The target is a putative pre-16S rRNA nuclease. The site studied here is a largely hydrophobic patch of beta strand, with a neighbouring loop and helix.

Target sequence: MIPTTLAIDFGTVRIGLAVSRATLADPLEIIPNDETVFTRIKKILSEENIEQIVVGLSEQEMAEKSRGFAAELAKHTDLPIFFTDETLSSKTVHEKLQTAKKSKRSGHIDHFAAAEFLQQWIDNQEAGV

Starting antibody Fv: VH: EVQLVQSGAEVKKPGESLKISCKGSGYKSTYYYMGWVRQMPGKGLEWMGLIRPRDSNTEYSPSFQGQVTISADKSITTAYLQWSSLKASDTAMYYCARVIIFTVGGTISWGQGTLVTVSS VL: DIVMTQTPLSSPVTLGQPASISCRSSQSLYKEFYGDQLSWLQQRPGQPPRLLIYEASTRASGVPDRFSGSGAGTDFTLKISRVEAEDVGVYYCMQILQLPLTFGGGTKVEIK

Co-folded model of the target and the binder:
């Protein structure tokens, strides 16, 4: 059984969040990346009974910033923190939204991106765990 | 706070069997390994093996493969180290460790140790 | 198996002076995005090991800033800027890159 997982789509301005229970990942919310970010995440970890965290890694410079964010987050929790490649997940979310209503397409997709790479990560864990 | 509490010291004779335990508390995640480390008198630390309690997947260091049995009961967060026939050379301090690896900020927490003395 | 080699075996140090411990691995310990998977442990006399440094250079919680780790790839160093009496003990490097986990041979730090 896969532990309850919080996925983090790191951005310098906004952070997209998704949660999985059992085998399905769902978008949770988008939070600002400001001085309150770790307090907000700690609250979510408690309220959603999160057992592990996965942080998406994008390309080059953002991957380094995501690593730095994850390293700092590790000081605020003893939950395990993993990385996964999110490069293709954002494209996949964008493609799926192409068939959705116009209002959905124009919004921020950070939490949908988080849900997509979380789902891929969960599927890989069941195959190789 | 993660705590690992090991069973008490043992004085045994060669040929006897022994099973020592390590009970963990203070964590909810099932993502971890429980490991056993031997420290012979006056010597360094050596990994004996690891078990992932979630699925009982067990990895032994080569020199300990077939020499001991590592097992776990995840319902009570306890790992075990077991000998079917002790030798005098098994006299050592044995530490359990909770290891989180393949993760950001991978960490290790230690039990207090169990002294095993095997002598005629 | 990754072989971990520590030097020196023993490091007698005058109180208040620095100490430096070297650890070399038989292969790179770098893991993309996770950093160098090298930890430093302290074992005071009669005590279990204690985590000092993880990811080569990050101090564990509650570890004084006189302890510092450096290095990358295959070569790592633990430094104690000013040795105090409580720092007496044996120091181990340990790789957590792959199973089986392996320790260095240990370095005894003592006051001369």
């Amino acid at each position: 059984m896969i532990p309850t997982t919080l996925a983090i789509d790191f951005g310098t301005v906004r952070i997209g969040l998704a949660v999985s229970r059992a085998t399905l990942a769902d978008p949770l919310e988008i939070i600002p990346n400001d001085e309150t970010v770790f307090t907000r995440i700690k609250k979510i970890l408690s309220e959603e009974n999160i057992e592990q965290i996965v942080v998406g890694l994008s390309e080059q410079e953002m991957a380094e910033k995501s690593r730095g964010f994850a390293a700092e987050l590790a000081k605020h929790t003893d939950l395990p923190i993993f990385f996964t490649d999110e490069t293709l997940s954002s494209k996949t979310v964008h493609e799926k939204l192409q068939t959705a209503k116009k209002s959905k397409r124009s919004g921020h997709i950070d939490h949908f991106a988080a849900a997509e790479f979380l789902q891929q990560w969960i599927d890989n864990q069941e195959a190789g765990v | 706070e993660v705590q690992l509490v090991q069973s008490g010291a043992e004085v045994k004779k060669p040929g006897e069997s022994l099973k020592i335990s390590c009970k963990g508390s203070g964590y909810k995640s099932t993502y971890y390994y429980m490991g056993w480390v031997r420290q012979m008198p006056g010597k360094g630390l050596e990994w004996m093996g690891l078990i992932r309690p979630r699925d009982s997947n067990t990895e032994y260091s080569p020199s300990f493969q077939g020499q001991v049995t590592i097992s776990a009961d995840k319902s009570i967060t306890t790992a075990y180290l077991q000998w079917s026939s002790l030798k005098a050379s098994d006299t050592a301090m044995y530490y359990c460790a909770r290891v989180i690896i393949f993760t950001v900020g991978g960490t290790i927490s230690w039990g207090q140790g169990t002294l095993v003395t095997v002598s005629s | 198996d990754i072989v971990m080699t520590q030097t020196p075996l023993s490091s007698p140090v005058t109180l208040g002076q620095p100490a430096s411990i070297s650890c070399r691995s038989s292969q790179s310990l770098y893991k993309e995005f996770y950093g160098d998977q090298l930890s430093w442990l302290q074992q005071r006399p009669g005590q279990p090991p204690r985590l000092l440094i993880y990811e080569a250079s990050t101090r564990a919680s509650g570890v004084p800033d006189r302890f510092s780790g450096s290095g990358a790839g295959t070569d790592f160093t633990l430094k104690i800027s000013r040795v105090e009496a409580e720092d007496v003990g044996v120091y181990y490097c340990m790789q957590i890159l792959q199973l089986p986990l392996t320790f260095g041979g240990g370095t005894k730090v003592e006051i001369k």

Numbering is sequential along each chain. Antibody residues are marked heavy or light, and unmarked residues belong to the target. The structures are computed, and every statement about binding is a prediction drawn from a modelled interface score, not a measurement.

In the starting design, heavy Y31 rests against P80 and F82. Heavy T103 and heavy V104 hydrogen-bond to the I81 backbone, while light F33 and light Y34 gather around F83.

## Trial 1: light F33D

Aspartate replaces light F33, a CDR-L1 residue that lies against L57 and F83 and hydrogen-bonds through its backbone to R67. The replacement is predicted to weaken binding and is not kept. The variant cannot be placed reliably on the target. In this design, a small charged group probably fails to make up for the lost aromatic packing.

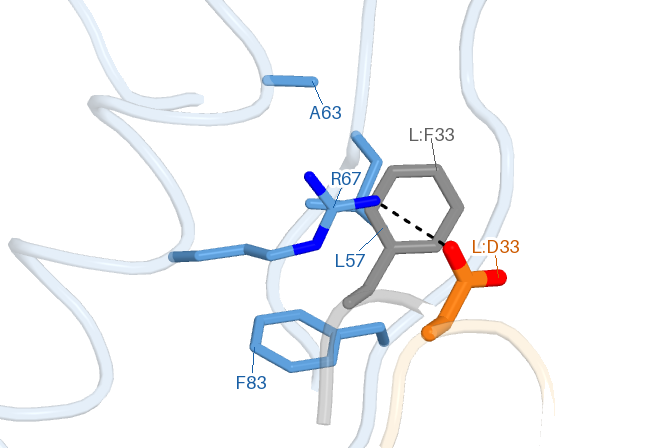
Light F33D near L57, R67 and F83, with the old side chain gray, the new one orange and target residues blue. Each close-up shows one of several predicted models, with close polar atoms joined by dashes; the text counts only contacts that most of the models share.

## Trial 2: heavy F102G

Heavy F102 in CDR-H3, which only grazes F82, becomes glycine. Predicted affinity rises, making this the best design so far. Glycine has the same marginal contact with F82, so the contacts do not explain the gain. Less bulk or more backbone freedom may help the adjacent loop residues settle against the strand.

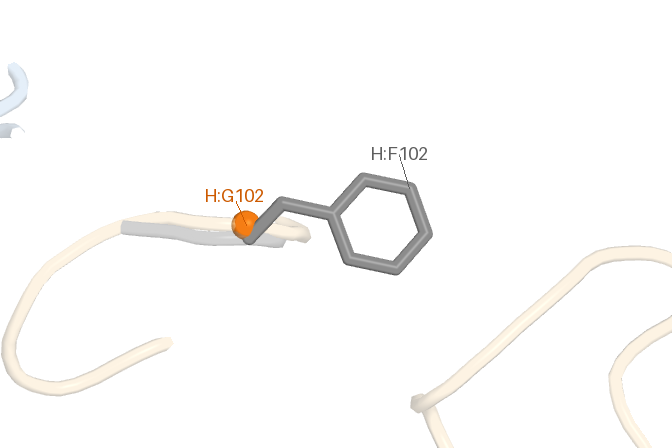
Heavy F102G, with no target residue close enough to be drawn.

## Trial 3: light Y34F

This replacement removes the hydroxyl of light Y34, a CDR-L1 residue that sits against F82 and F83 and hydrogen-bonds to the F83 backbone. It is predicted to be severely damaging and is dropped. No dependable binding arrangement emerges. Since the ring remains, the missing hydrogen bond is the likely cause.

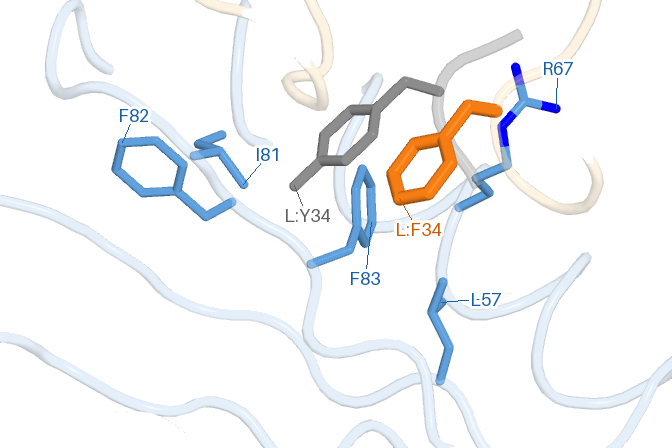
Light Y34F beside I81, F82 and F83.

## Trial 4: heavy S29Y

Tyrosine takes the place of heavy S29, which brushes D78 and P80 from CDR-H1. By the score, the variant is far inferior to the best design so far, and serine stays. The new contacts are uncertain, but there may be too little room for a ring beside the target loop.

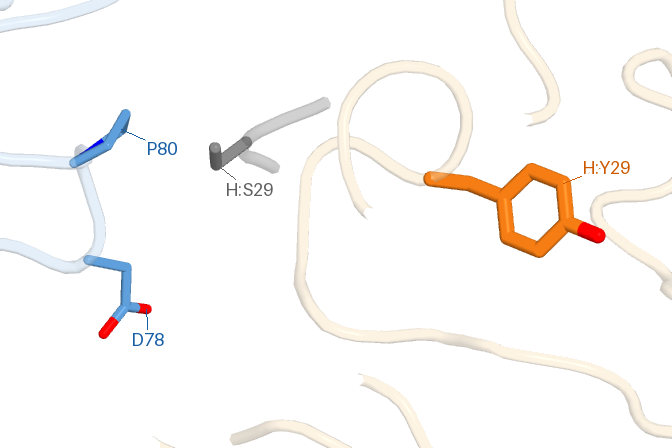
Heavy S29Y laid onto the earlier design's pose, near D78 and P80.

## Trial 5: heavy T103F

Heavy T103 in CDR-H3, hydrogen-bonded to the I81 backbone, changes to phenylalanine. Predicted affinity falls sharply, so threonine is retained. The modelled complex is too uncertain to read contacts from. Phenylalanine has no hydroxyl to offer the strand, and its bulk may also crowd it.

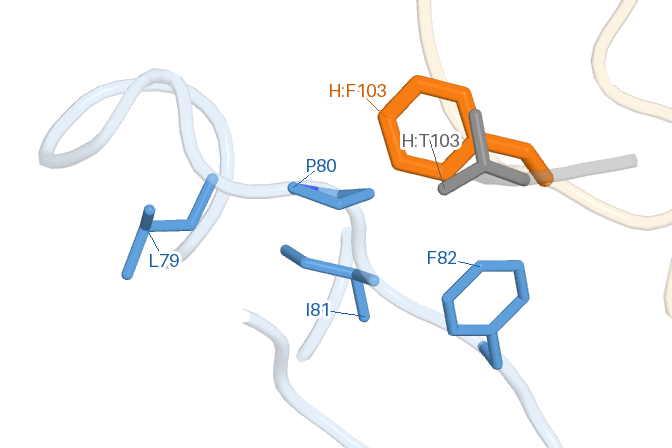
Heavy T103F alongside L79, P80, I81 and F82.

## Trial 6: heavy T107S

Serine replaces heavy T107, a CDR-H3 residue with no lasting target contact. The replacement is predicted to be tolerated, with essentially no change, and is not carried forward. Serine does not engage the target either, suggesting that the lost methyl group matters little to the interface.

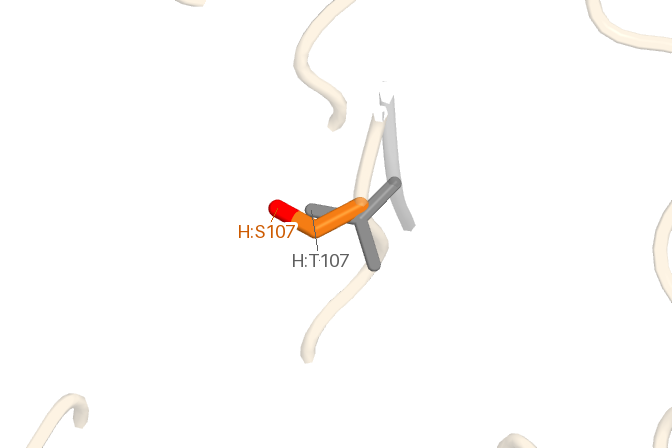
Heavy T107S, with no target residue near enough to show.

## Trial 7: light F33G

Light F33, which now lies against L57, F83 and D85, is reduced to glycine. This is predicted to impair binding greatly, and phenylalanine remains. The variant has no well-defined position on the target. Removing the side chain probably uncovers the hydrophobic patch and may loosen CDR-L1.

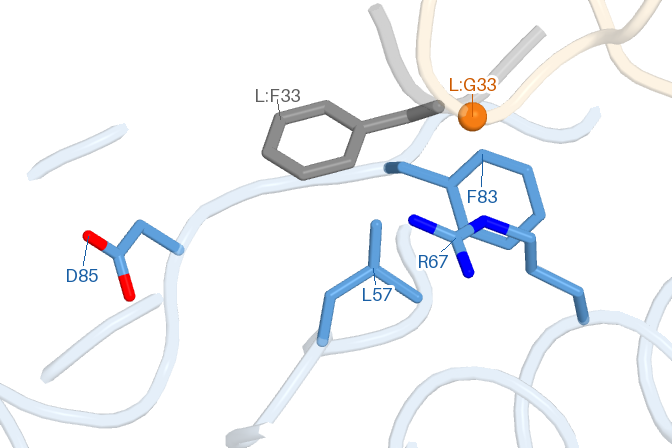
Light F33G among L57, R67, F83 and D85.

## Trial 8: light Y34D

Aspartate replaces light Y34, with its ring against F82 and F83 and its hydrogen bond to the F83 backbone. Predicted affinity falls steeply, and the variant is set aside. Its contacts cannot be assigned with confidence. Aspartate lacks the ring and is probably too short to reach the same backbone partner.

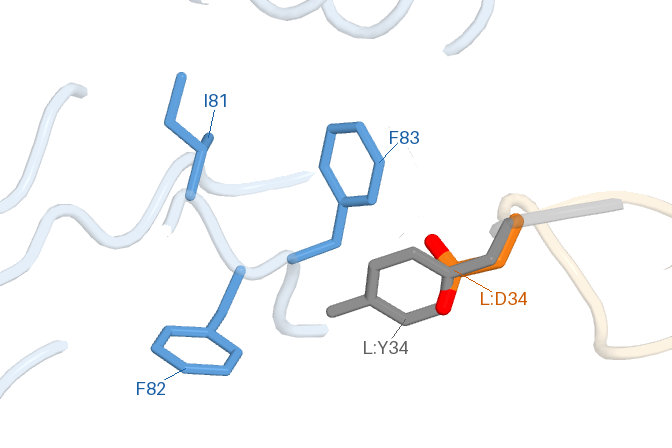
Light Y34D laid onto the earlier design's pose, beside I81, F82 and F83.

## Trial 9: heavy S29V

Heavy S29, at the fringe of D78 and P80, becomes valine. The replacement is predicted to weaken binding greatly and is not adopted. No reliable pose results. Valine is much smaller than the tyrosine tried here, so the position may need serine's polarity as well as its small size.

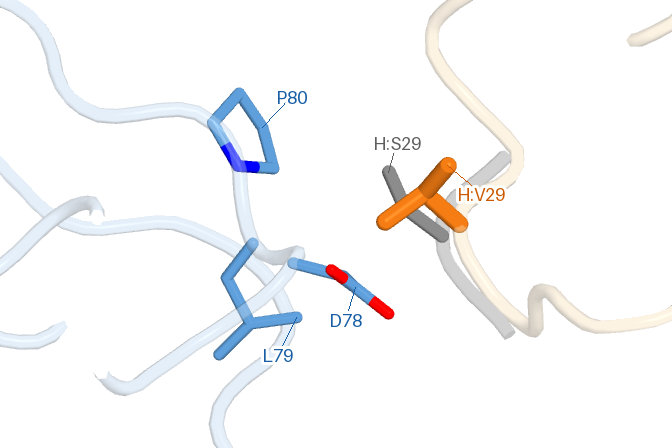
Heavy S29V laid onto the earlier design's pose, near D78, L79 and P80.

## Trial 10: light Y34W

Tryptophan stands in for light Y34, which contacts F82 and F83 and bonds to the latter's backbone. The variant is far inferior by the score, so tyrosine stays. Its placement on the target is unresolved. Taken together, the replacements here suggest that the site needs both a ring of tyrosine's size and a hydroxyl at its tip.

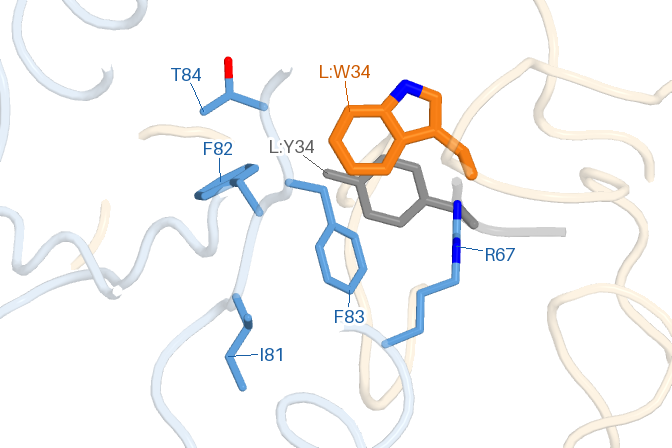
Light Y34W with R67, I81, F82, F83 and T84.

## Trial 11: light F33Y

A hydroxyl is added to light F33, whose contacts are L57, F83 and D85. Predicted affinity holds about level, and the best design so far keeps phenylalanine. Tyrosine still covers L57 and F83, though no longer D85. That shared hydrophobic packing appears to be the useful part.

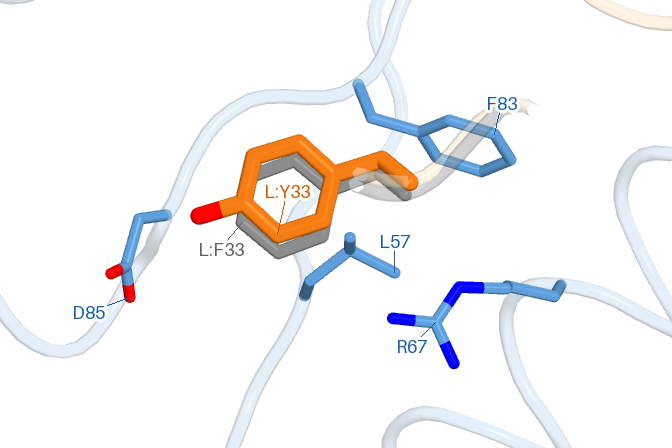
Light F33Y near L57, R67, F83 and D85.

## Trial 12: heavy T103Y

Tyrosine replaces heavy T103, the hydrogen-bond partner of the I81 backbone. The effect is predicted to be highly damaging, and threonine is kept. The variant yields no trustworthy pose. A hydroxyl on the end of a bulky ring probably cannot substitute for one held close to the main chain.

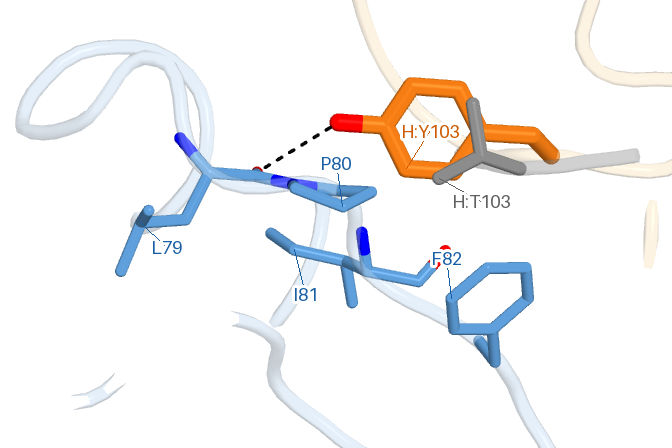
Heavy T103Y next to L79, P80, I81 and F82.

## Trial 13: heavy I100K

Heavy I100 in CDR-H3, which makes no consistent target contact, becomes lysine. The replacement is predicted to strengthen binding and joins heavy F102G in the best design so far. Lysine forms a salt bridge with D78 and a hydrogen bond to its backbone, and heavy R98 also gains a salt bridge to D78. The long, positive side chain likely helps by anchoring CDR-H3 to this acidic point on the target loop.

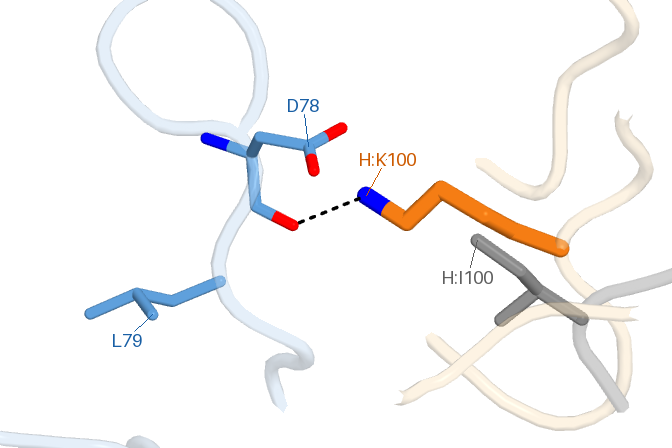
Heavy I100K beside D78 and L79.

## Trial 14: light F33D

Aspartate again replaces light F33, which rests on L57 and F83, this time in a design carrying heavy F102G and heavy I100K. It is predicted to improve binding and is kept. Aspartate preserves contact with L57 and F83 and adds a salt bridge to R67.

The same replacement is predicted to be damaging in trial 1. The heavy-chain replacements may steady the complex enough for the charge pair to pay off, although neither is tested separately with light D33.

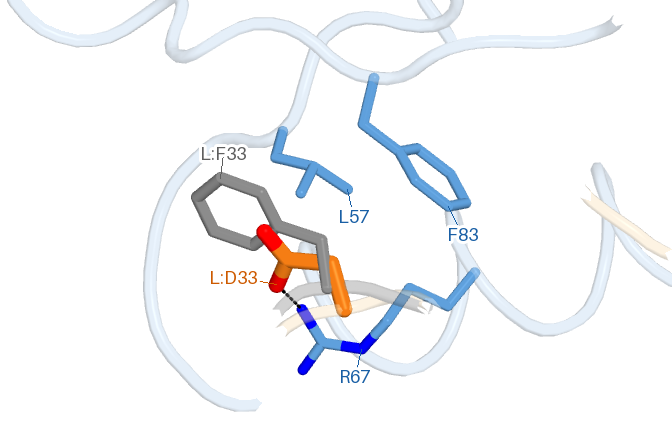
Light F33D with L57, R67 and F83.

## The resulting design

The overall best design carries heavy F102G, heavy I100K and light F33D. It is far superior to the start by the score, and its interface is modelled with confidence.

Final sequence: VH: EVQLVQSGAEVKKPGESLKISCKGSGYKSTYYYMGWVRQMPGKGLEWMGLIRPRDSNTEYSPSFQGQVTISADKSITTAYLQWSSLKASDTAMYYCARVKIGTVGGTISWGQGTLVTVSS VL: DIVMTQTPLSSPVTLGQPASISCRSSQSLYKEDYGDQLSWLQQRPGQPPRLLIYEASTRASGVPDRFSGSGAGTDFTLKISRVEAEDVGVYYCMQILQLPLTFGGGTKVEIK

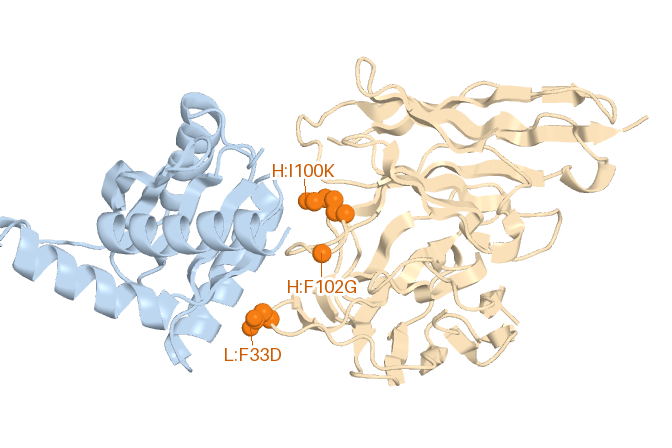
The whole final complex, with the target pale blue, the binder pale orange and side chains that differ from the start as orange spheres.

The predictions favour a binder that covers the hydrophobic strand while hydrogen-bonding to its backbone. Threonine suits heavy 103, facing I81, and tyrosine suits light 34, facing F82 and F83. Heavy Y31 on P80 and F82, and heavy V104 on A70, I81 and F83, complete this core, though neither is varied.

Around the core, the predictions favour complementary charges: heavy K100 and heavy R98 at D78, and light D33 at R67. That aspartate is predicted to be advantageous only in the design with both heavy-chain replacements, and in the earlier designs an aromatic ring serves light 33 best. Small residues are preferred at heavy 29 (serine, finally resting on D78 and L79) and heavy 102 (glycine). The predictions argue against aromatic bulk at heavy 103, tyrosine or valine at heavy 29, glycine at light 33, and even close substitutes for tyrosine at light 34.